# Nanobody design against a Spo0A-domain protein

The target is a sporulation initiation factor Spo0A C-terminal domain-containing protein from an uncultured Intestinimonas species. Its site is largely helical, mixing nonpolar and charged residues.

Target sequence: MPMKMSHIEDELRAIGVTPRYRGYAQAALAIELVLEDNTRLCGIMKEVYWEVADLCGCSRYAVERNLRTISHRAWRAAPERLREIAGYPMSASPTASELIAILALYIRRQDAVLSPAAPAAPG

Starting nanobody: QVQLQESGGGLVQAGGSLRLSCAASGTIDDIRYVGWYRQAPGKERELVASILVFGLTKYADSVKGRFTISRDNAKNTVYLQMNSLKPEDTAVYYCAVSNGLSLRRPGSPSYWGQGTQVTVSS

This is the structural model for those sequences.
Amino acid sequence: MPMKMSHIEDELRAIGVTPRYRGYAQAALAIELVLEDNTRLCGIMKEVYWEVADLCGCSRYAVERNLRTISHRAWRAAPERLREIAGYPMSASPTASELIAILALYIRRQDAVLSPAAPAAPG
Amino acid sequence: QVQLQESGGGLVQAGGSLRLSCAASGTIDDIRYVGWYRQAPGKERELVASILVFGLTKYADSVKGRFTISRDNAKNTVYLQMNSLKPEDTAVYYCAVSNGLSLRRPGSPSYWGQGTQVTVSS
């Protein structure tokens, strides 16, 4: 697997999200889609959830529901880690879209540090 | 670059079985998606089955329960086992791959095989 997906999986594991959860693969796919094009965050239902749903063969509403469950699970398991990677105060569980954004933007920042030859292009 | 070669097509009686193979070669370290598509004369190409990273599979409703997609990473080969074939399954079958998940974007899937004919007689 490309380094990006293994990094996504490592960060999901670090917040208590493992393959045993129905939404695990959906979360990983959603994060990768945002890493491919971060403007997808501007219309997450259409630009992310619909595409994940199509990839998985389920409804986009099921994707949102499963990711909401993942978000609540991560908040209960690792609230301090979520605050750390988000970089801002949080007093409640993030929404599904906030979780995807937090993880994708964190991973992008980490990849930029590890690959400094490419930091000139905002993306 | 990725080169794709389909094999295993042919003529078969209704109710019979075929196993299609798609062998990938070249630079293949970014393949995230493999799909089998088919196109019958006068019809639009349609997705039949796909397999993603994580091993997630998806099937067209018309083939569920009859077709099985699988992947052998050691051989860089994807298979389509087609059972209980019907005359309606007659088509050219193509394998296609993508090195990203954004399949709704123009130019996806990124690489296509040349196709293999499947003909199901009644």

Numbering runs sequentially along each chain, without an antibody scheme. All structures and binding effects are computed, not measured. Each trial edits the incumbent, the best design so far.

## Trial 1

What do V53L in CDR2 and P106R in CDR3 do?

Prediction: The modelled interface deteriorates, and neither edit is kept. Binder Val53 only grazes target Met5 and Leu29, and Pro106 has no steady partner. The variant cannot be placed reliably, leaving the loss unexplained.

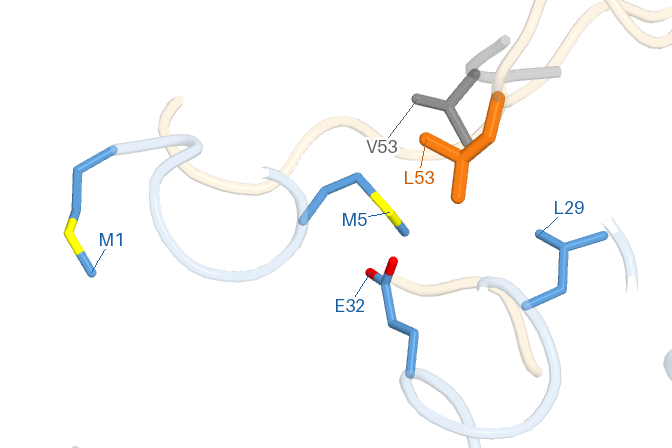
V53L near target Met5, Leu29 and Glu32, with the old side chain gray, the new orange and target residues blue. Each close-up shows one of several predicted models, with close polar atoms joined by dashes; only those that persist from model to model count as bonds in the text.

## Trial 2

What if P106R accompanies F54Y in CDR2?

Prediction: The modelled interface holds about level, so the incumbent stays. Binder Phe54 rests against target Met5, Glu9, Tyr24, Ala25 and Ala28. Tyrosine occupies much the same spot, adding hydrogen bonds to target Ser6 and Glu32. Binder Arg106 finds no lasting contact.

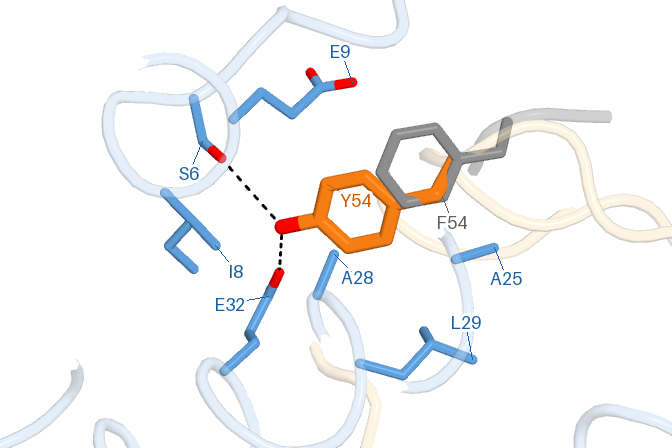
F54Y among target Ser6, Glu9, Ala28 and Glu32.

## Trial 3

How do R32K, F54A, S102G and L103Y, spanning all three CDRs, fare?

Prediction: They weaken the modelled interface and are dropped. In the incumbent, Arg32 pairs with target Glu32, Ser102 hydrogen-bonds to target Glu36 and Arg40, and Leu103 meets target Leu55. Removing the binder's Phe54 ring may cost packing, but the variant's placement is uncertain and no edit is isolated.

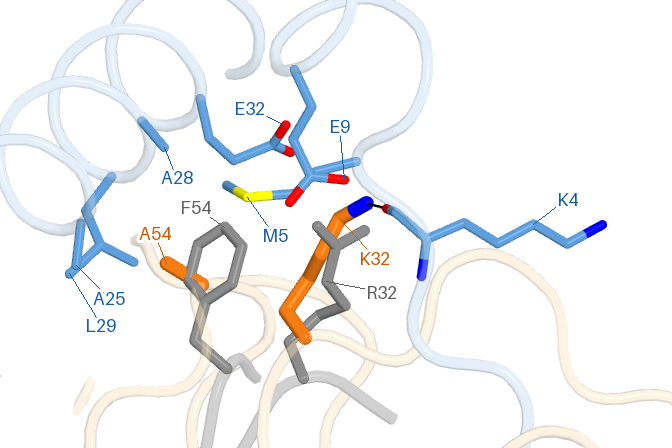
F54A and R32K near target Met5, Glu9, Ala28 and Glu32.

## Trial 4

What follows from F54Y with G100S in CDR3?

Prediction: The modelled interface improves, and both edits carry forward. Binder Tyr54 again bonds to target Ser6 and Glu32. Where binder Gly100 only brushes target Glu36, serine donates a hydrogen bond to the carboxylate. Trial 2 suggests the serine matters, though it is not tested alone.

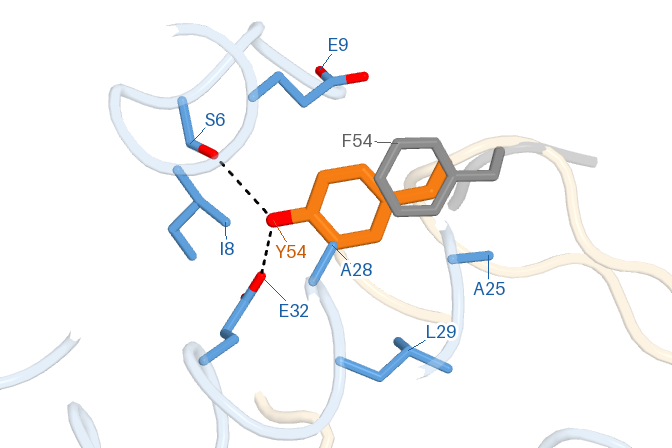
F54Y beside target Ser6, Glu9, Leu29 and Glu32.

## Trial 5

What does R104F in CDR3 do alone?

Prediction: The modelled interface deteriorates, so arginine stays. Binder Arg104 lightly contacts target Trp50, Glu51 and Asp54; phenylalanine finds no steady partner. The binder shifts, losing hydrogen bonds to target Glu36. A positive side chain probably suits this acidic patch better.

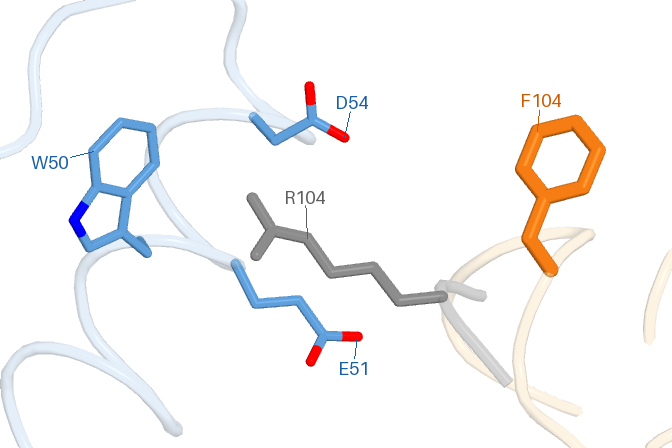
R104F near target Trp50, Glu51 and Asp54.

## Trial 6

How does CDR2 respond to L52G and V53I?

Prediction: The pair worsens the modelled interface and is discarded. Binder Ile53 settles against target Met3, Leu29 and Glu32, but glycine gives up the contacts of binder Leu52 with target Leu29 and Leu55. Lost packing or a looser loop may be responsible.

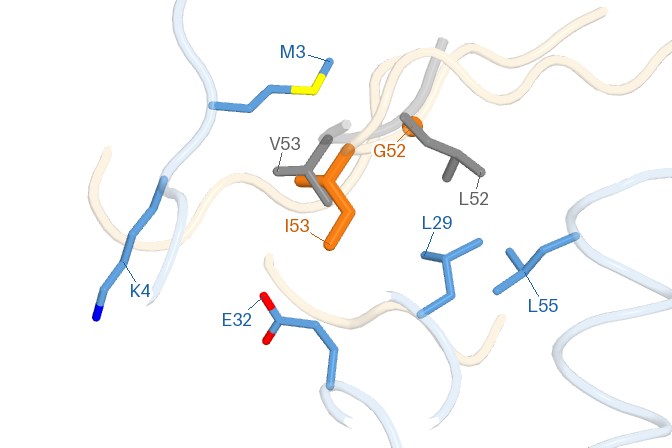
V53I and L52G near target Met3, Leu29, Glu32 and Leu55.

## Trial 7

What comes of S102N and R104Y in CDR3?

Prediction: The modelled interface deteriorates, and the incumbent stands. Binder Asn102 keeps serine's hydrogen bond to target Arg40 but loses that to Glu36. Binder Tyr104 lies against target Glu51 and bonds to Asp54, which may not repay the lost bond and charge.

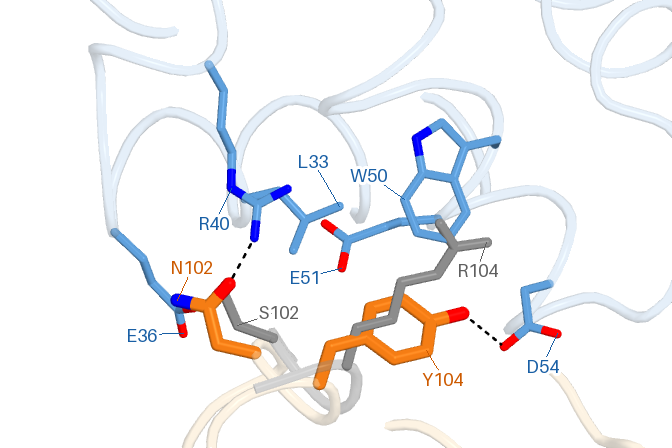
S102N and R104Y near target Glu36, Arg40, Glu51 and Asp54.

## Trial 8

What happens with L52Q and S102Y?

Prediction: The modelled interface deteriorates sharply, and both are dropped. No reliable pose emerges. Polar glutamine may suit target Leu29 and Leu55 poorly, and tyrosine may crowd serine's place beside target Glu36 and Arg40.

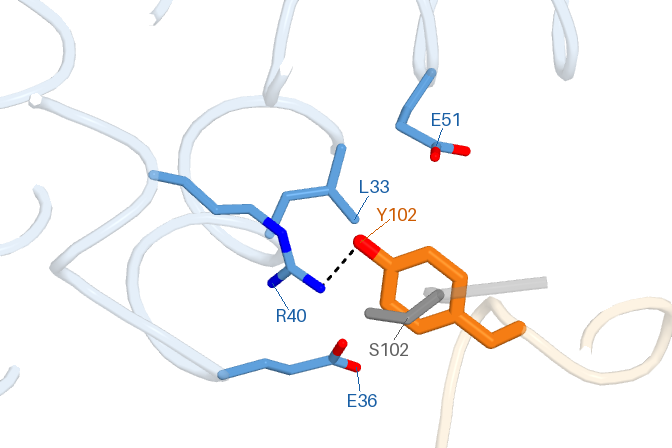
S102Y near target Leu33, Glu36, Arg40 and Glu51.

## Trial 9

What is the effect of L56V and K58N in CDR2?

Prediction: The modelled interface improves greatly, giving a new incumbent. Binder Val56 trades leucine's contacts with target Ala25 and Leu29 for target Cys56. Binder Asn58 retains lysine's hydrogen bond to the target's Asp54 backbone and also meets that cysteine. The shorter pair seems to fit this helix end better.

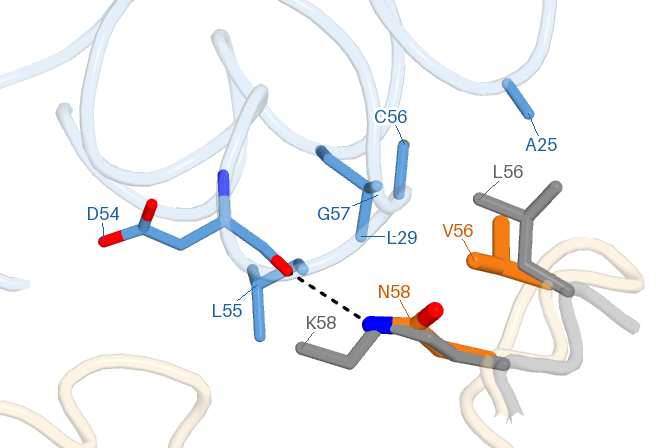
L56V and K58N near target Ala25, Leu29, Asp54 and Cys56.

## Trial 10

How does L52A fare by itself?

Prediction: It improves the modelled interface and joins the incumbent. Alanine gives up most of leucine's contact with target Leu55, but binder Tyr33 and Val56 now reach that residue, and Val56 also meets target Leu29. The smaller side chain apparently lets its neighbours close in.

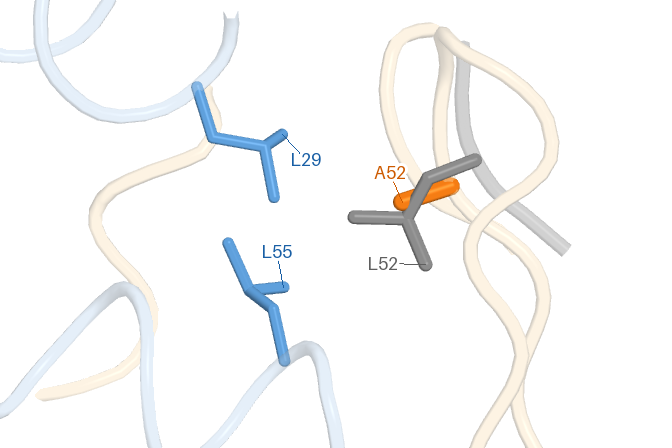
L52A beside target Leu29 and Leu55.

## Trial 11

What about V56I with R104F?

Prediction: The modelled interface deteriorates markedly, so neither is kept. Binder Ile56 loses valine's contact with target Leu55. In this incumbent, Arg104 lies against target Trp50 and forms a salt bridge with target Asp54, a charge pairing that phenylalanine cannot supply. Either loss could matter.

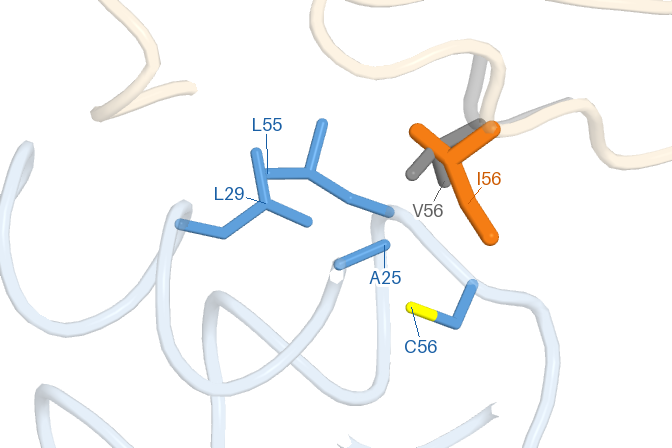
V56I near target Ala25, Leu29, Leu55 and Cys56.

## Trial 12

Where do Y54F, N58G, L101E and S102D lead?

Prediction: The modelled interface becomes far poorer, and the incumbent remains. The variant has no dependable placement. Binder Leu101 normally nestles among target Leu29, Leu33 and Leu55, so glutamate could bury a charge, and target Glu36 may repel both new acids. Side-chain hydrogen bonding is also removed at binder positions 54 and 58.

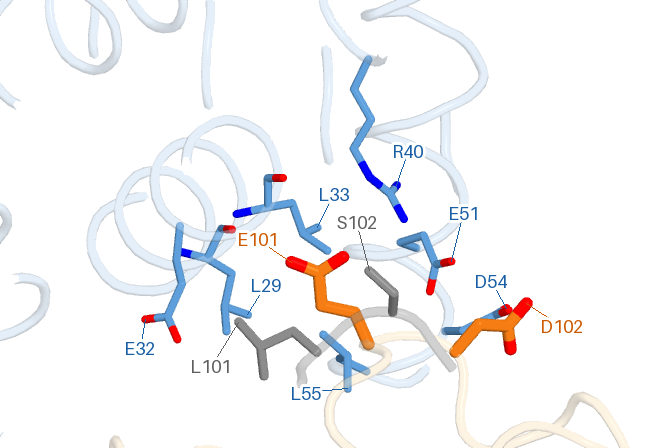
L101E and S102D laid onto the incumbent's pose, near target Leu29, Leu33, Arg40 and Leu55.

## Trial 13

What results from Y54I, T57D, S102Y and R104G?

Prediction: A steep deterioration of the modelled interface leaves the incumbent in place. The edits remove the ring beside target Ala28, the serine bonded to target Glu36 and the arginine paired with target Asp54, while adding an acid near target Leu55. Without a trustworthy pose, the cause stays open.

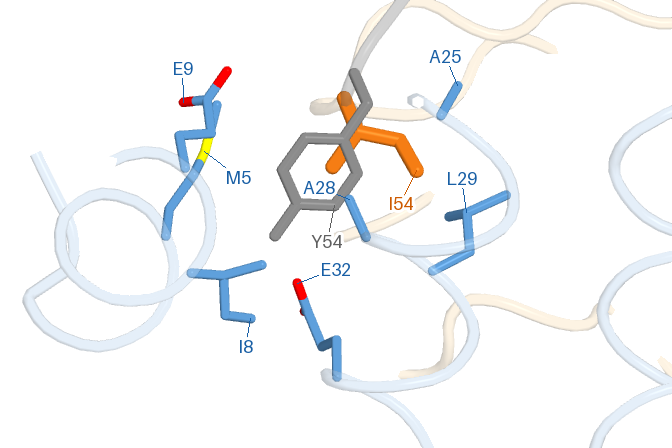
Y54I laid onto the incumbent's pose, near target Met5, Glu9, Ala28 and Glu32.

## Trial 14

How do V56P and L101F play out?

Prediction: The modelled interface deteriorates severely, and both are discarded. Binder Val56 and Leu101 share target Leu29 and Leu55. Proline may distort CDR2 and phenylalanine may overfill leucine's space, but the variant's pose is too uncertain to tell.

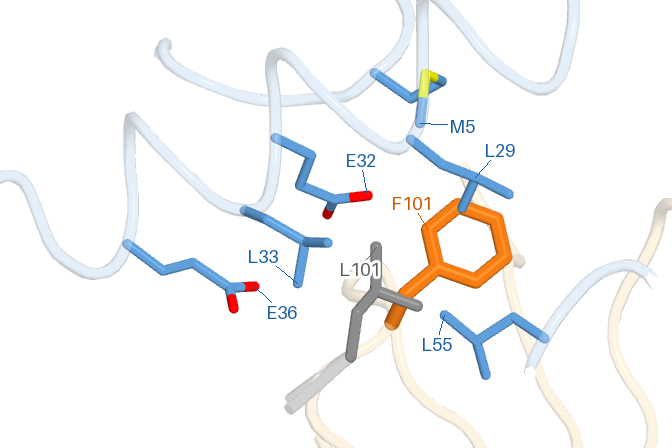
L101F among target Leu29, Glu32, Leu33 and Leu55.

## Trial 15

What does A52W do alone?

Prediction: The modelled interface deteriorates greatly, so alanine stays. Tryptophan makes fuller contact with target Leu55, but binder Tyr33 and Val56 lose theirs, and Val56 also leaves target Leu29. Bulk appears to undo the packing gained in trial 10.

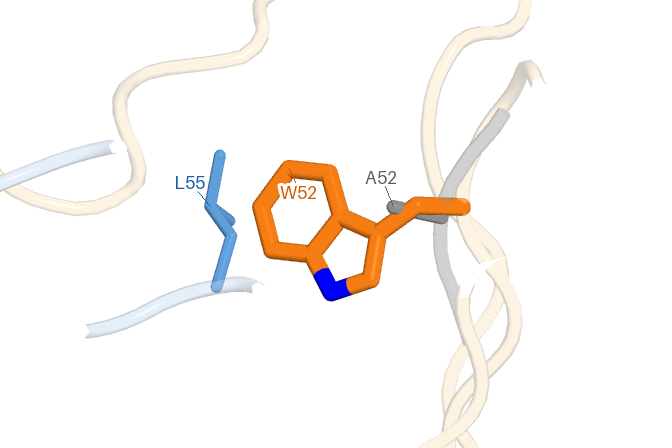
A52W beside target Leu55.

## Trial 16

What follows from R32K in CDR1 with S102A, R105N and P106R in CDR3?

Prediction: The modelled interface improves, and all four are kept. Binder Lys32 preserves the salt bridge to target Glu32 and adds Glu36. Binder Asn105 hydrogen-bonds to target Glu51 and the Lys46 backbone, while binder Arg106 takes over Arg105's pairing with target Asp37. Together these may outweigh Ala102's loss of serine's hydrogen bonds, though no edit is isolated.

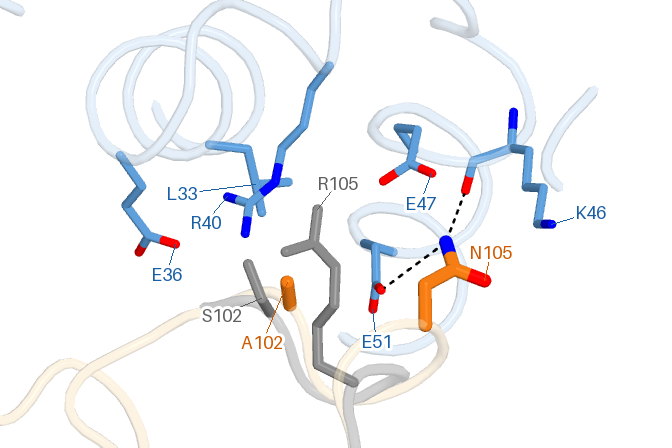
R105N and S102A near target Glu36, Arg40, Lys46 and Glu51, with the old binder laid onto the new pose.

## The final design

Trial 16 yields the best design, with a confidently modelled interface far better than the starting one. It carries R32K, L52A, F54Y, L56V, K58N, G100S, S102A, R105N and P106R.

Final sequence: QVQLQESGGGLVQAGGSLRLSCAASGTIDDIKYVGWYRQAPGKERELVASIAVYGVTNYADSVKGRFTISRDNAKNTVYLQMNSLKPEDTAVYYCAVSNSLALRNRGSPSYWGQGTQVTVSS

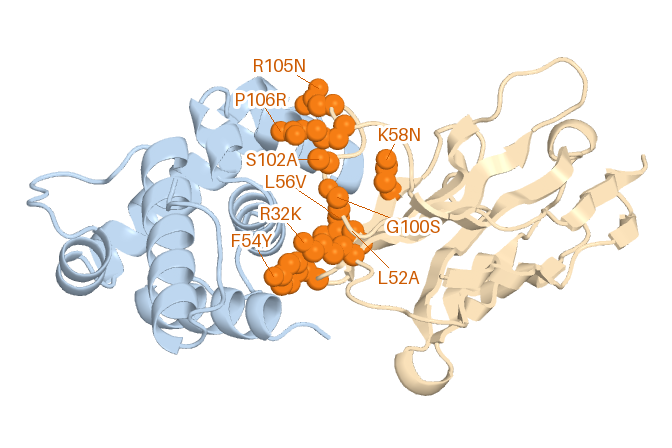
The final complex, with the target pale blue, the binder pale orange and side chains that differ from the start as orange spheres.

## What this target wants

The predictions favor snug nonpolar packing around target Leu29 and Leu55, supplied by binder Tyr33, Val56 and Leu101, with alanine at 52 leaving room. They also favor an aromatic ring at binder position 54 and compact, polar Asn58 beside target Cys56.

Around that core, the target's acids are met by positive side chains at binder positions 32, 104 and 106 and hydrogen-bond donors at 100 and 105. Most of these preferences rest on combined edits; only positions 52 and 104 are tested alone.

The predictions argue most directly against bulk at binder position 52 and phenylalanine in place of Arg104. More tentatively, they disfavor glycine at 52, acids at 101 and 102, and tyrosine at 102.